The target is the molybdopterin synthase sulfur carrier subunit from Actinomycetota: MPTILLFASAREAAGRAADMIPGSTLGEVLDEARLRFGGEFARVLAASRVWINGEMLHGDVDGIPCRAGDEIAVLPPISGG

The starting antibody Fv, numbered sequentially along each chain, is: VH: QVQLQESGPGLVKPSETLSLTCTVSGFIVGKGHWHWVRQAPGKGLEWLGVISPILRTQYNTPFTSRLTISVDTSKNQFSLKLSSVTAADTAVYYCARSNGGAFYHWGQGTLVTVSS VL: EIVLTQSPDFQSVTPKEKVTITCRASQSAYNRLHWYQQKPDQSPKLLIKHVSQSMSGIPSRFSGSGSGTDFTLTINSLEAEDAATYYCQQKGDHPKTFGQGTKLEIK

Computed backbone of the complex, before any changes:
Amino acid sequence: MPTILLFASAREAAGRAADMIPGSTLGEVLDEARLRFGGEFARVLAASRVWINGEMLHGDVDGIPCRAGDEIAVLPPISGG
Amino acid sequence: QVQLQESGPGLVKPSETLSLTCTVSGFIVGKGHWHWVRQAPGKGLEWLGVISPILRTQYNTPFTSRLTISVDTSKNQFSLKLSSVTAADTAVYYCARSNGGAFYHWGQGTLVTVSS
Amino acid sequence: EIVLTQSPDFQSVTPKEKVTITCRASQSAYNRLHWYQQKPDQSPKLLIKHVSQSMSGIPSRFSGSGSGTDFTLTINSLEAEDAATYYCQQKGDHPKTFGQGTKLEIK
């Protein structure tokens, strides 16, 4: 299973800094994460950038394959600035 | 190519349970996020709920006490049960698959009429 | 929760004209907004995902734009086959995921 890494307000909304979330594509992993962590997390995720294995993602990311050992980072924007 | 087909009775009596099945081809049901969406005659689309590959469910708030969504991996199907129906539950019912929050695949829809 | 309000509810249109349908979110939807077309007696069809990304096989006359709370579906040079109801949608995993719809009819 891929590992999801949660920072700042995403960490706060989920109540944890990391989790293992099943899915064969990034879209499926993020859909599962939204169900697991609830509506506040879903709202934060919508505003967030997503990285996989240290690479910033561009364009249509839902179909990007995910494998065991992949690290998916959720990086919310810095508010107030 | 993913295809979805709803099936079930077109007529249900008030107070009974509405039961529908969606048959999936071109995709393994245990790996998708599956939804039910309905549309009352002349009205808009109303999302009912979802079931995930790990069988996690979320139901739209008005339906949390009446709605059950389940998966049958042996038949590659998922299903809807809506208990205690009234005339307000008369609608076309669609099954759908999501990815990344968008509904990529839809069934043809099946009309269910709730009438005595 | 995010409420999606479409405008107009209904519009009678002439072929070849440019048509604009708007969707307003009660809170910022960022870039997570999608558009569907539903022709009479048919299931909905995903036209545009993530504000502006057209699905394969969708005619180029359809385009999406917007940000924050205001989003637009544009049909450049309307064709008769575009008579349908159009829905905006934010994330399919939350209550009230669809706008109320905009019905287009041909004059």

All structures and binding effects described here are computed, not measured.

## Step 1: Heavy S52K

Heavy S52, in CDR-H2, hydrogen-bonds to target E32. Taken alone, the S52K variant is predicted to bind far less tightly than the starting design, which is retained.

No reliable pose emerges for this variant. Lysine might seem a natural partner for glutamate, but it is probably too long for the space serine occupies.

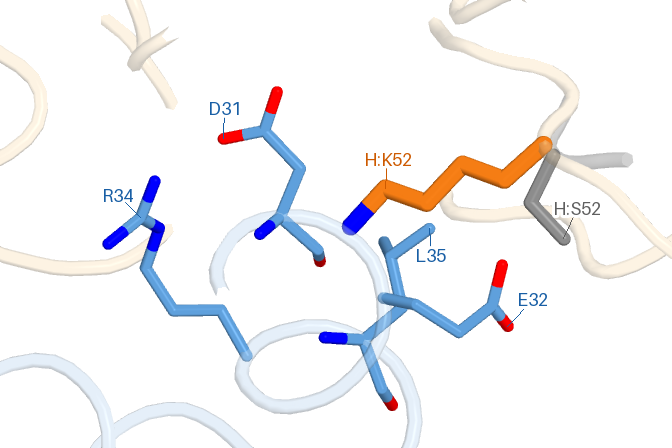
Heavy S52K overlaid on the earlier pose, with the old side chain gray, the new one orange, and target D31, E32, R34 and L35 blue. In every panel, a dashed line is a polar contact in that particular model; the discussion ignores those that don't recur across predictions.

## Step 2: Heavy G32H and I54S

Heavy G32, in CDR-H1, grazes target E28, while heavy I54, in CDR-H2, rests against target P22 and E32. With G32H and I54S, the complex is expected to form more readily, and both substitutions carry forward.

Heavy H32 now hydrogen-bonds to target E28, and heavy S54 to target E32 through both backbone and side chain. Heavy H33 loses its bond to target E32, while light K91 gains a salt bridge to target D31. Hydrogen-bond donors plausibly suit this acidic helix, though neither substitution can be credited alone.

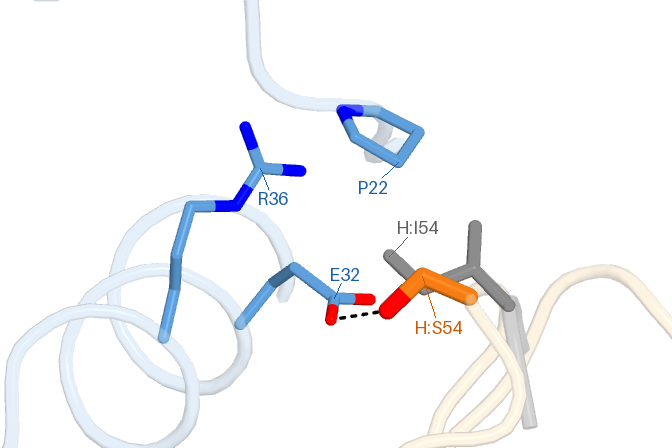
Heavy I54S beside target P22, E32 and R36.

## Step 3: Light R32L and K91G

Light R32, in CDR-L1, lies near the similarly charged target R34, and light K91, in CDR-L3, pairs with target D31. Together, R32L and K91G appear beneficial to predicted binding, and both are kept.

Light L32 brushes target R34 and A46, while light G91 makes no lasting contact. Heavy H33 gains a hydrogen bond to the target E28 backbone, and heavy Y104 one to target D62. Light H94 replaces heavy Q58 against target L35. Reduced repulsion and these new contacts may outweigh the lost salt bridge.

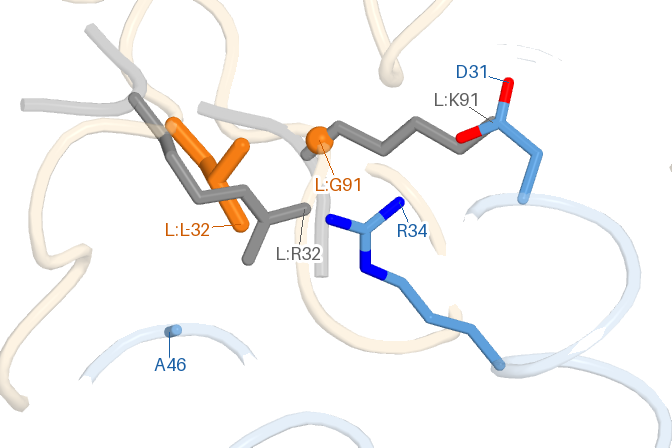
Light R32L and K91G beside target D31, R34 and A46.

## Step 4: Light K96W

Light K96, in CDR-L3, has no persistent contact with the target. In the predictions, K96W outperforms the best design so far and is carried forward.

The tryptophan makes no stable contact either. Elsewhere, light Y30 meets target R43 and light L32 settles against target R34, while heavy V50 leaves target L35 and light D93 loses a salt bridge to target R43. These contacts do not clearly explain the gain, which may be indirect.

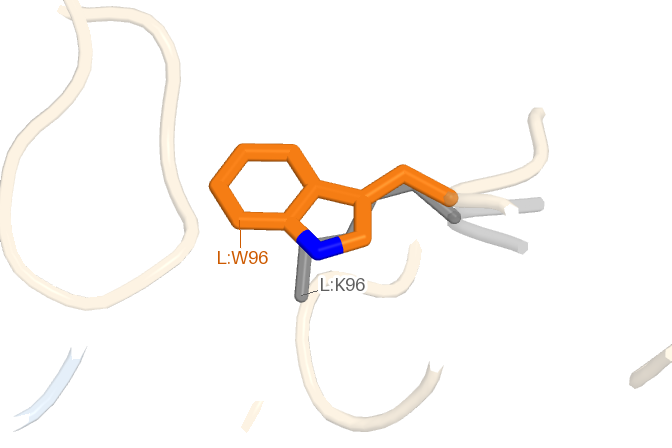
Light K96W, with no target residue near enough to draw.

## Step 5: Heavy S54D and G101A

Heavy S54 hydrogen-bonds to target E32, and the backbone of heavy G101, in CDR-H3, to target D31. With S54D and G101A included, the binder is predicted to fall far behind the best design so far, so neither is kept.

The variant cannot be placed confidently on the target. Aspartate may repel target E32, alanine may crowd a close backbone approach, or both.

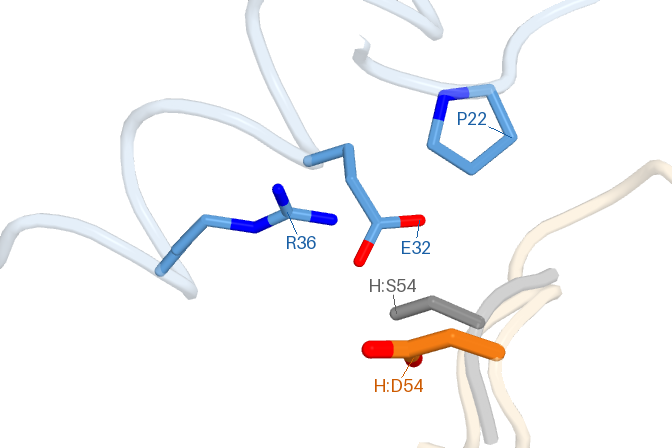
Heavy S54D overlaid on the earlier pose, beside target P22, E32 and R36.

## Step 6: Heavy R56S and Y104N

Heavy R56, in CDR-H2, lies against target L35 and the like-charged R36. Heavy Y104, in CDR-H3, hydrogen-bonds to target D62. The modelled R56S and Y104N variant may well bind less tightly than the best design so far, and is set aside.

Heavy S56 touches only target L35, and heavy N104 makes no lasting contact, although heavy H33 regains its bond to target E32. Removing a repulsion apparently fails to compensate for shortening two side chains.

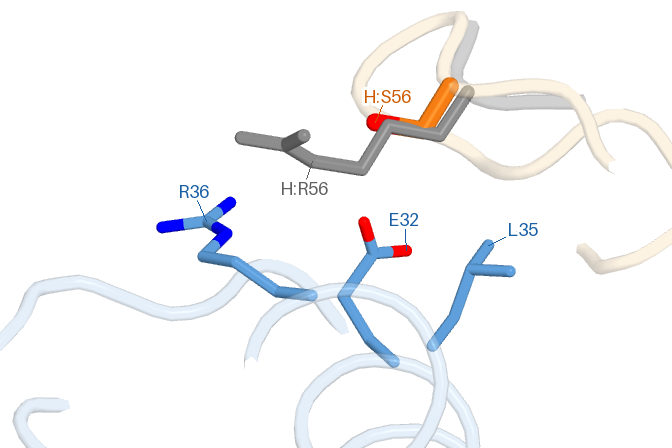
Heavy R56S beside target E32, L35 and R36.

## Step 7: Heavy N99S

Heavy N99, in CDR-H3, nestles against target G27, E28 and D62, hydrogen-bonding to target T25 and the E28 and D62 backbones. If the binder undergoes N99S, its complex is predicted to form less readily, so asparagine stays.

Serine only skims this patch, and heavy H33 loses its bond to the target E28 backbone. The longer amide probably bridges the target's helix and loops in a way a hydroxyl cannot.

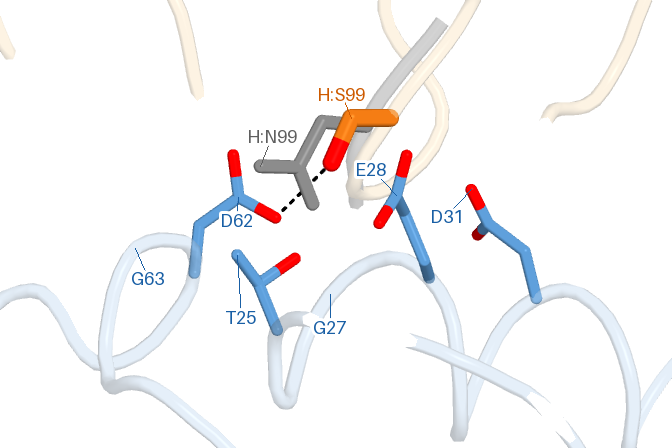
Heavy N99S beside target T25, G27, E28, D31, D62 and G63.

## Step 8: Heavy S52F

Heavy S52F replaces the hydroxyl that bonds to target E32 with an aromatic ring. The substitution appears detrimental to computed binding and is dropped.

Heavy F52 and Q58 now touch target L35, but the serine's bond is gone. Heavy H33 also loses its backbone partner at target E28 and its packing against target D31 and E32. As with lysine, bulk here probably displaces neighbouring contacts.

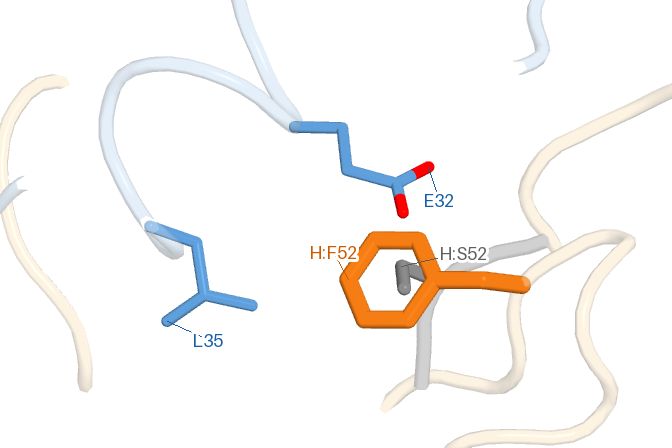
Heavy S52F beside target E32 and L35.

## Step 9: Heavy S54K and G100S

Heavy S54 bonds to target E32, and the backbone of heavy G100, in CDR-H3, to target D31. Set against the best design so far, S54K with G100S is predicted to do far worse and is discarded.

Heavy K54 lies against target M1 and P22 instead of pairing with E32. Heavy S100 keeps the backbone bond, touches target G27 and bonds to target D62, but heavy H33 and N99 both lose contacts. Either substitution could be disturbing the fit.

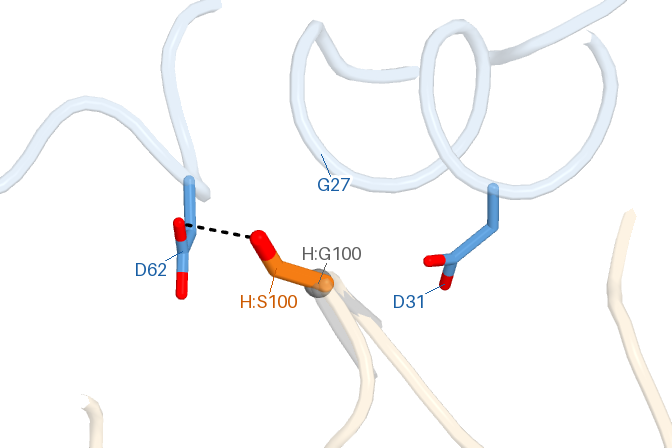
Heavy G100S beside target G27, D31 and D62.

## Step 10: Heavy G100A and Y104Q

Heavy G100 and Y104 hydrogen-bond to target D31 and D62, respectively. As long as G100A and Y104Q are included, the binder is expected to underperform the best design so far, which stands.

Alanine preserves the backbone bond and touches target G27 and D62, but glutamine loses the tyrosine's bond. Heavy H33 switches backbone partners from target E28 to E32. As in step 6, losing the tyrosine may matter, though neither step isolates it.

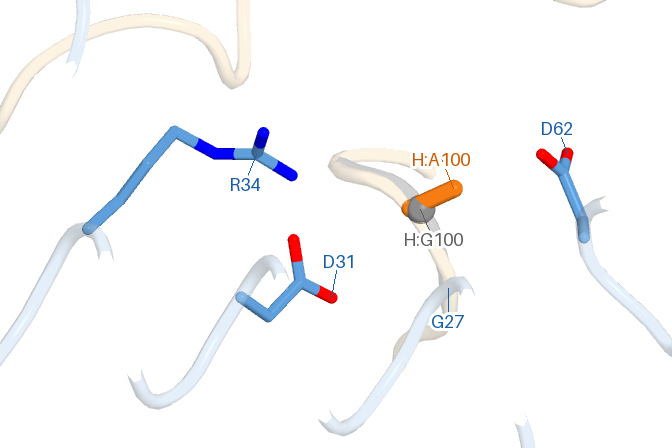
Heavy G100A beside target G27, D31, R34 and D62.

## Step 11: Light Y30N

Light Y30, in CDR-L1, covers target A42, R43 and A46 on a helix. Taken alone, Y30N is predicted to bind about as tightly as the best design so far, which remains unchanged.

Asparagine touches only target A46, suggesting that the ring's broader coverage contributes little.

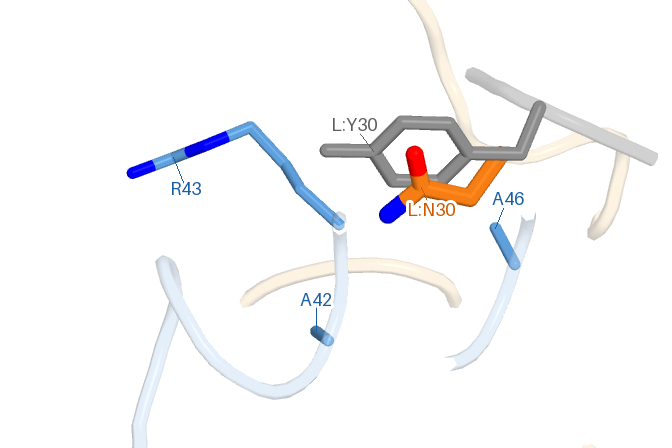
Light Y30N beside target A42, R43 and A46.

## Step 12: Heavy H33I and N99S

Heavy H33, in CDR-H1, sits against target E28, D31 and E32 and bonds to the E28 backbone. Heavy N99 links target T25, E28 and D62. With H33I and N99S, the complex is expected to form less readily, and neither is adopted.

Isoleucine preserves the packing without the hydrogen bond, and serine makes only glancing contact. A new backbone bond between heavy G100 and target G27 seems insufficient compensation. Since N99S is unfavorable alone, the isoleucine's own effect is uncertain.

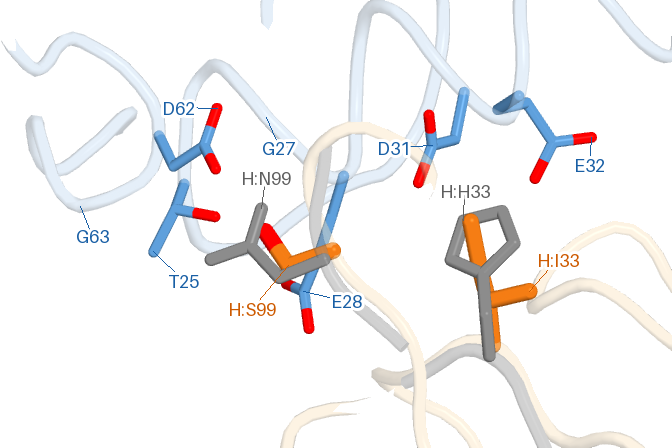
Heavy H33I and N99S beside target T25, G27, E28, D31, E32, D62 and G63.

## Step 13: Heavy G101Y

Heavy G101Y adds a ring where the binder's backbone bonds to target D31. It appears severely detrimental to predicted binding, so glycine stays.

Tyrosine touches target D31, but the backbone bond disappears, as do those from heavy H33 to target E28 and heavy N99 to target T25. A side chain here probably holds the loop away from the helix, which would also fit step 5.

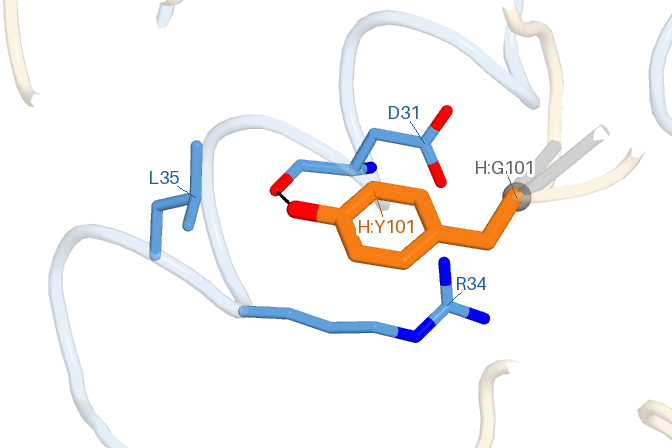
Heavy G101Y beside target D31, R34 and L35.

## Step 14: Heavy P53K and S54N

In CDR-H2, heavy P53 touches target P22 and heavy S54 bonds to target E32. In the predictions, P53K with S54N trails the best design so far by a wide margin and is not kept.

Both new residues touch target P22. Heavy H33 and R56 pick up polar contacts with target E32, but the serine's bond is lost, and heavy H33 and N99 each lose a contact with target E28. Losing proline's rigidity or serine's compact hydroxyl could be responsible.

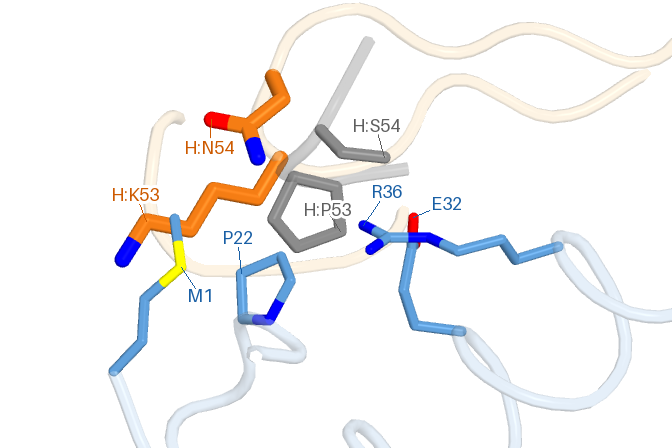
Heavy P53K and S54N beside target M1, P22, E32 and R36.

## Step 15: Heavy H33P and N99S

Heavy H33 and N99 both bond to the target E28 backbone and touch the surrounding residues. With H33P and N99S included, the binder is predicted to fall far short of the best design so far, and both are dropped.

Proline touches only target E28, serine bonds only to target T25, and heavy R56 leaves target L35. The penalty exceeds that of N99S alone or with H33I, suggesting that proline sacrifices useful packing or distorts CDR-H1.

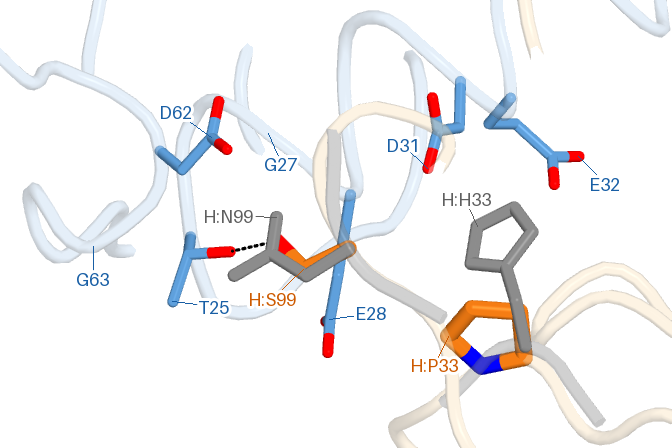
Heavy H33P and N99S beside target T25, G27, E28, D31, E32, D62 and G63.

## What the target wants

The best design overall comes from step 4 and carries heavy G32H and I54S with light R32L, K91G and K96W. It is predicted to bind far better than the start, with a confidently modelled interface.

Its sequence is: VH: QVQLQESGPGLVKPSETLSLTCTVSGFIVGKHHWHWVRQAPGKGLEWLGVISPSLRTQYNTPFTSRLTISVDTSKNQFSLKLSSVTAADTAVYYCARSNGGAFYHWGQGTLVTVSS VL: EIVLTQSPDFQSVTPKEKVTITCRASQSAYNLLHWYQQKPDQSPKLLIKHVSQSMSGIPSRFSGSGSGTDFTLTINSLEAEDAATYYCQQGGDHPWTFGQGTKLEIK

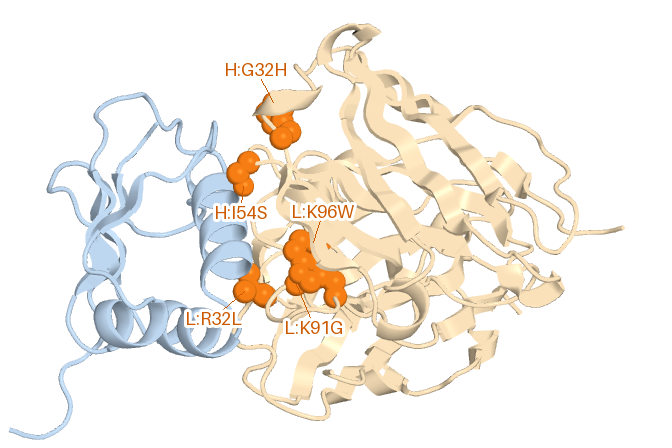
The final complex, with the target pale blue, the binder pale orange, and side chains that differ from the start as orange spheres.

The predictions favor closely fitting hydrogen-bond donors along the target's acidic helix. Heavy H32, H33 and the salt-bridging R97 engage target E28, small serines at heavy 52 and 54 meet target E32, and glycines at heavy 100 and 101 bring their backbones to target D31. The amide of heavy N99 ties this helix to neighbouring loops, where heavy Y104 and light K49 and H50 engage target D62.

On the light chain, the predictions favor uncharged residues at 32, 91 and 96, and accept tyrosine or asparagine at 30. They argue against bulk at heavy 52 or 101, a shorter side chain at heavy 99, and proline at heavy 33. Preferences at heavy 32, 53, 54, 56, 100 and 104 and light 32 and 91 rest on paired substitutions and are less certain. Although the site is acidic, added positive charge is no substitute for fit in these predictions.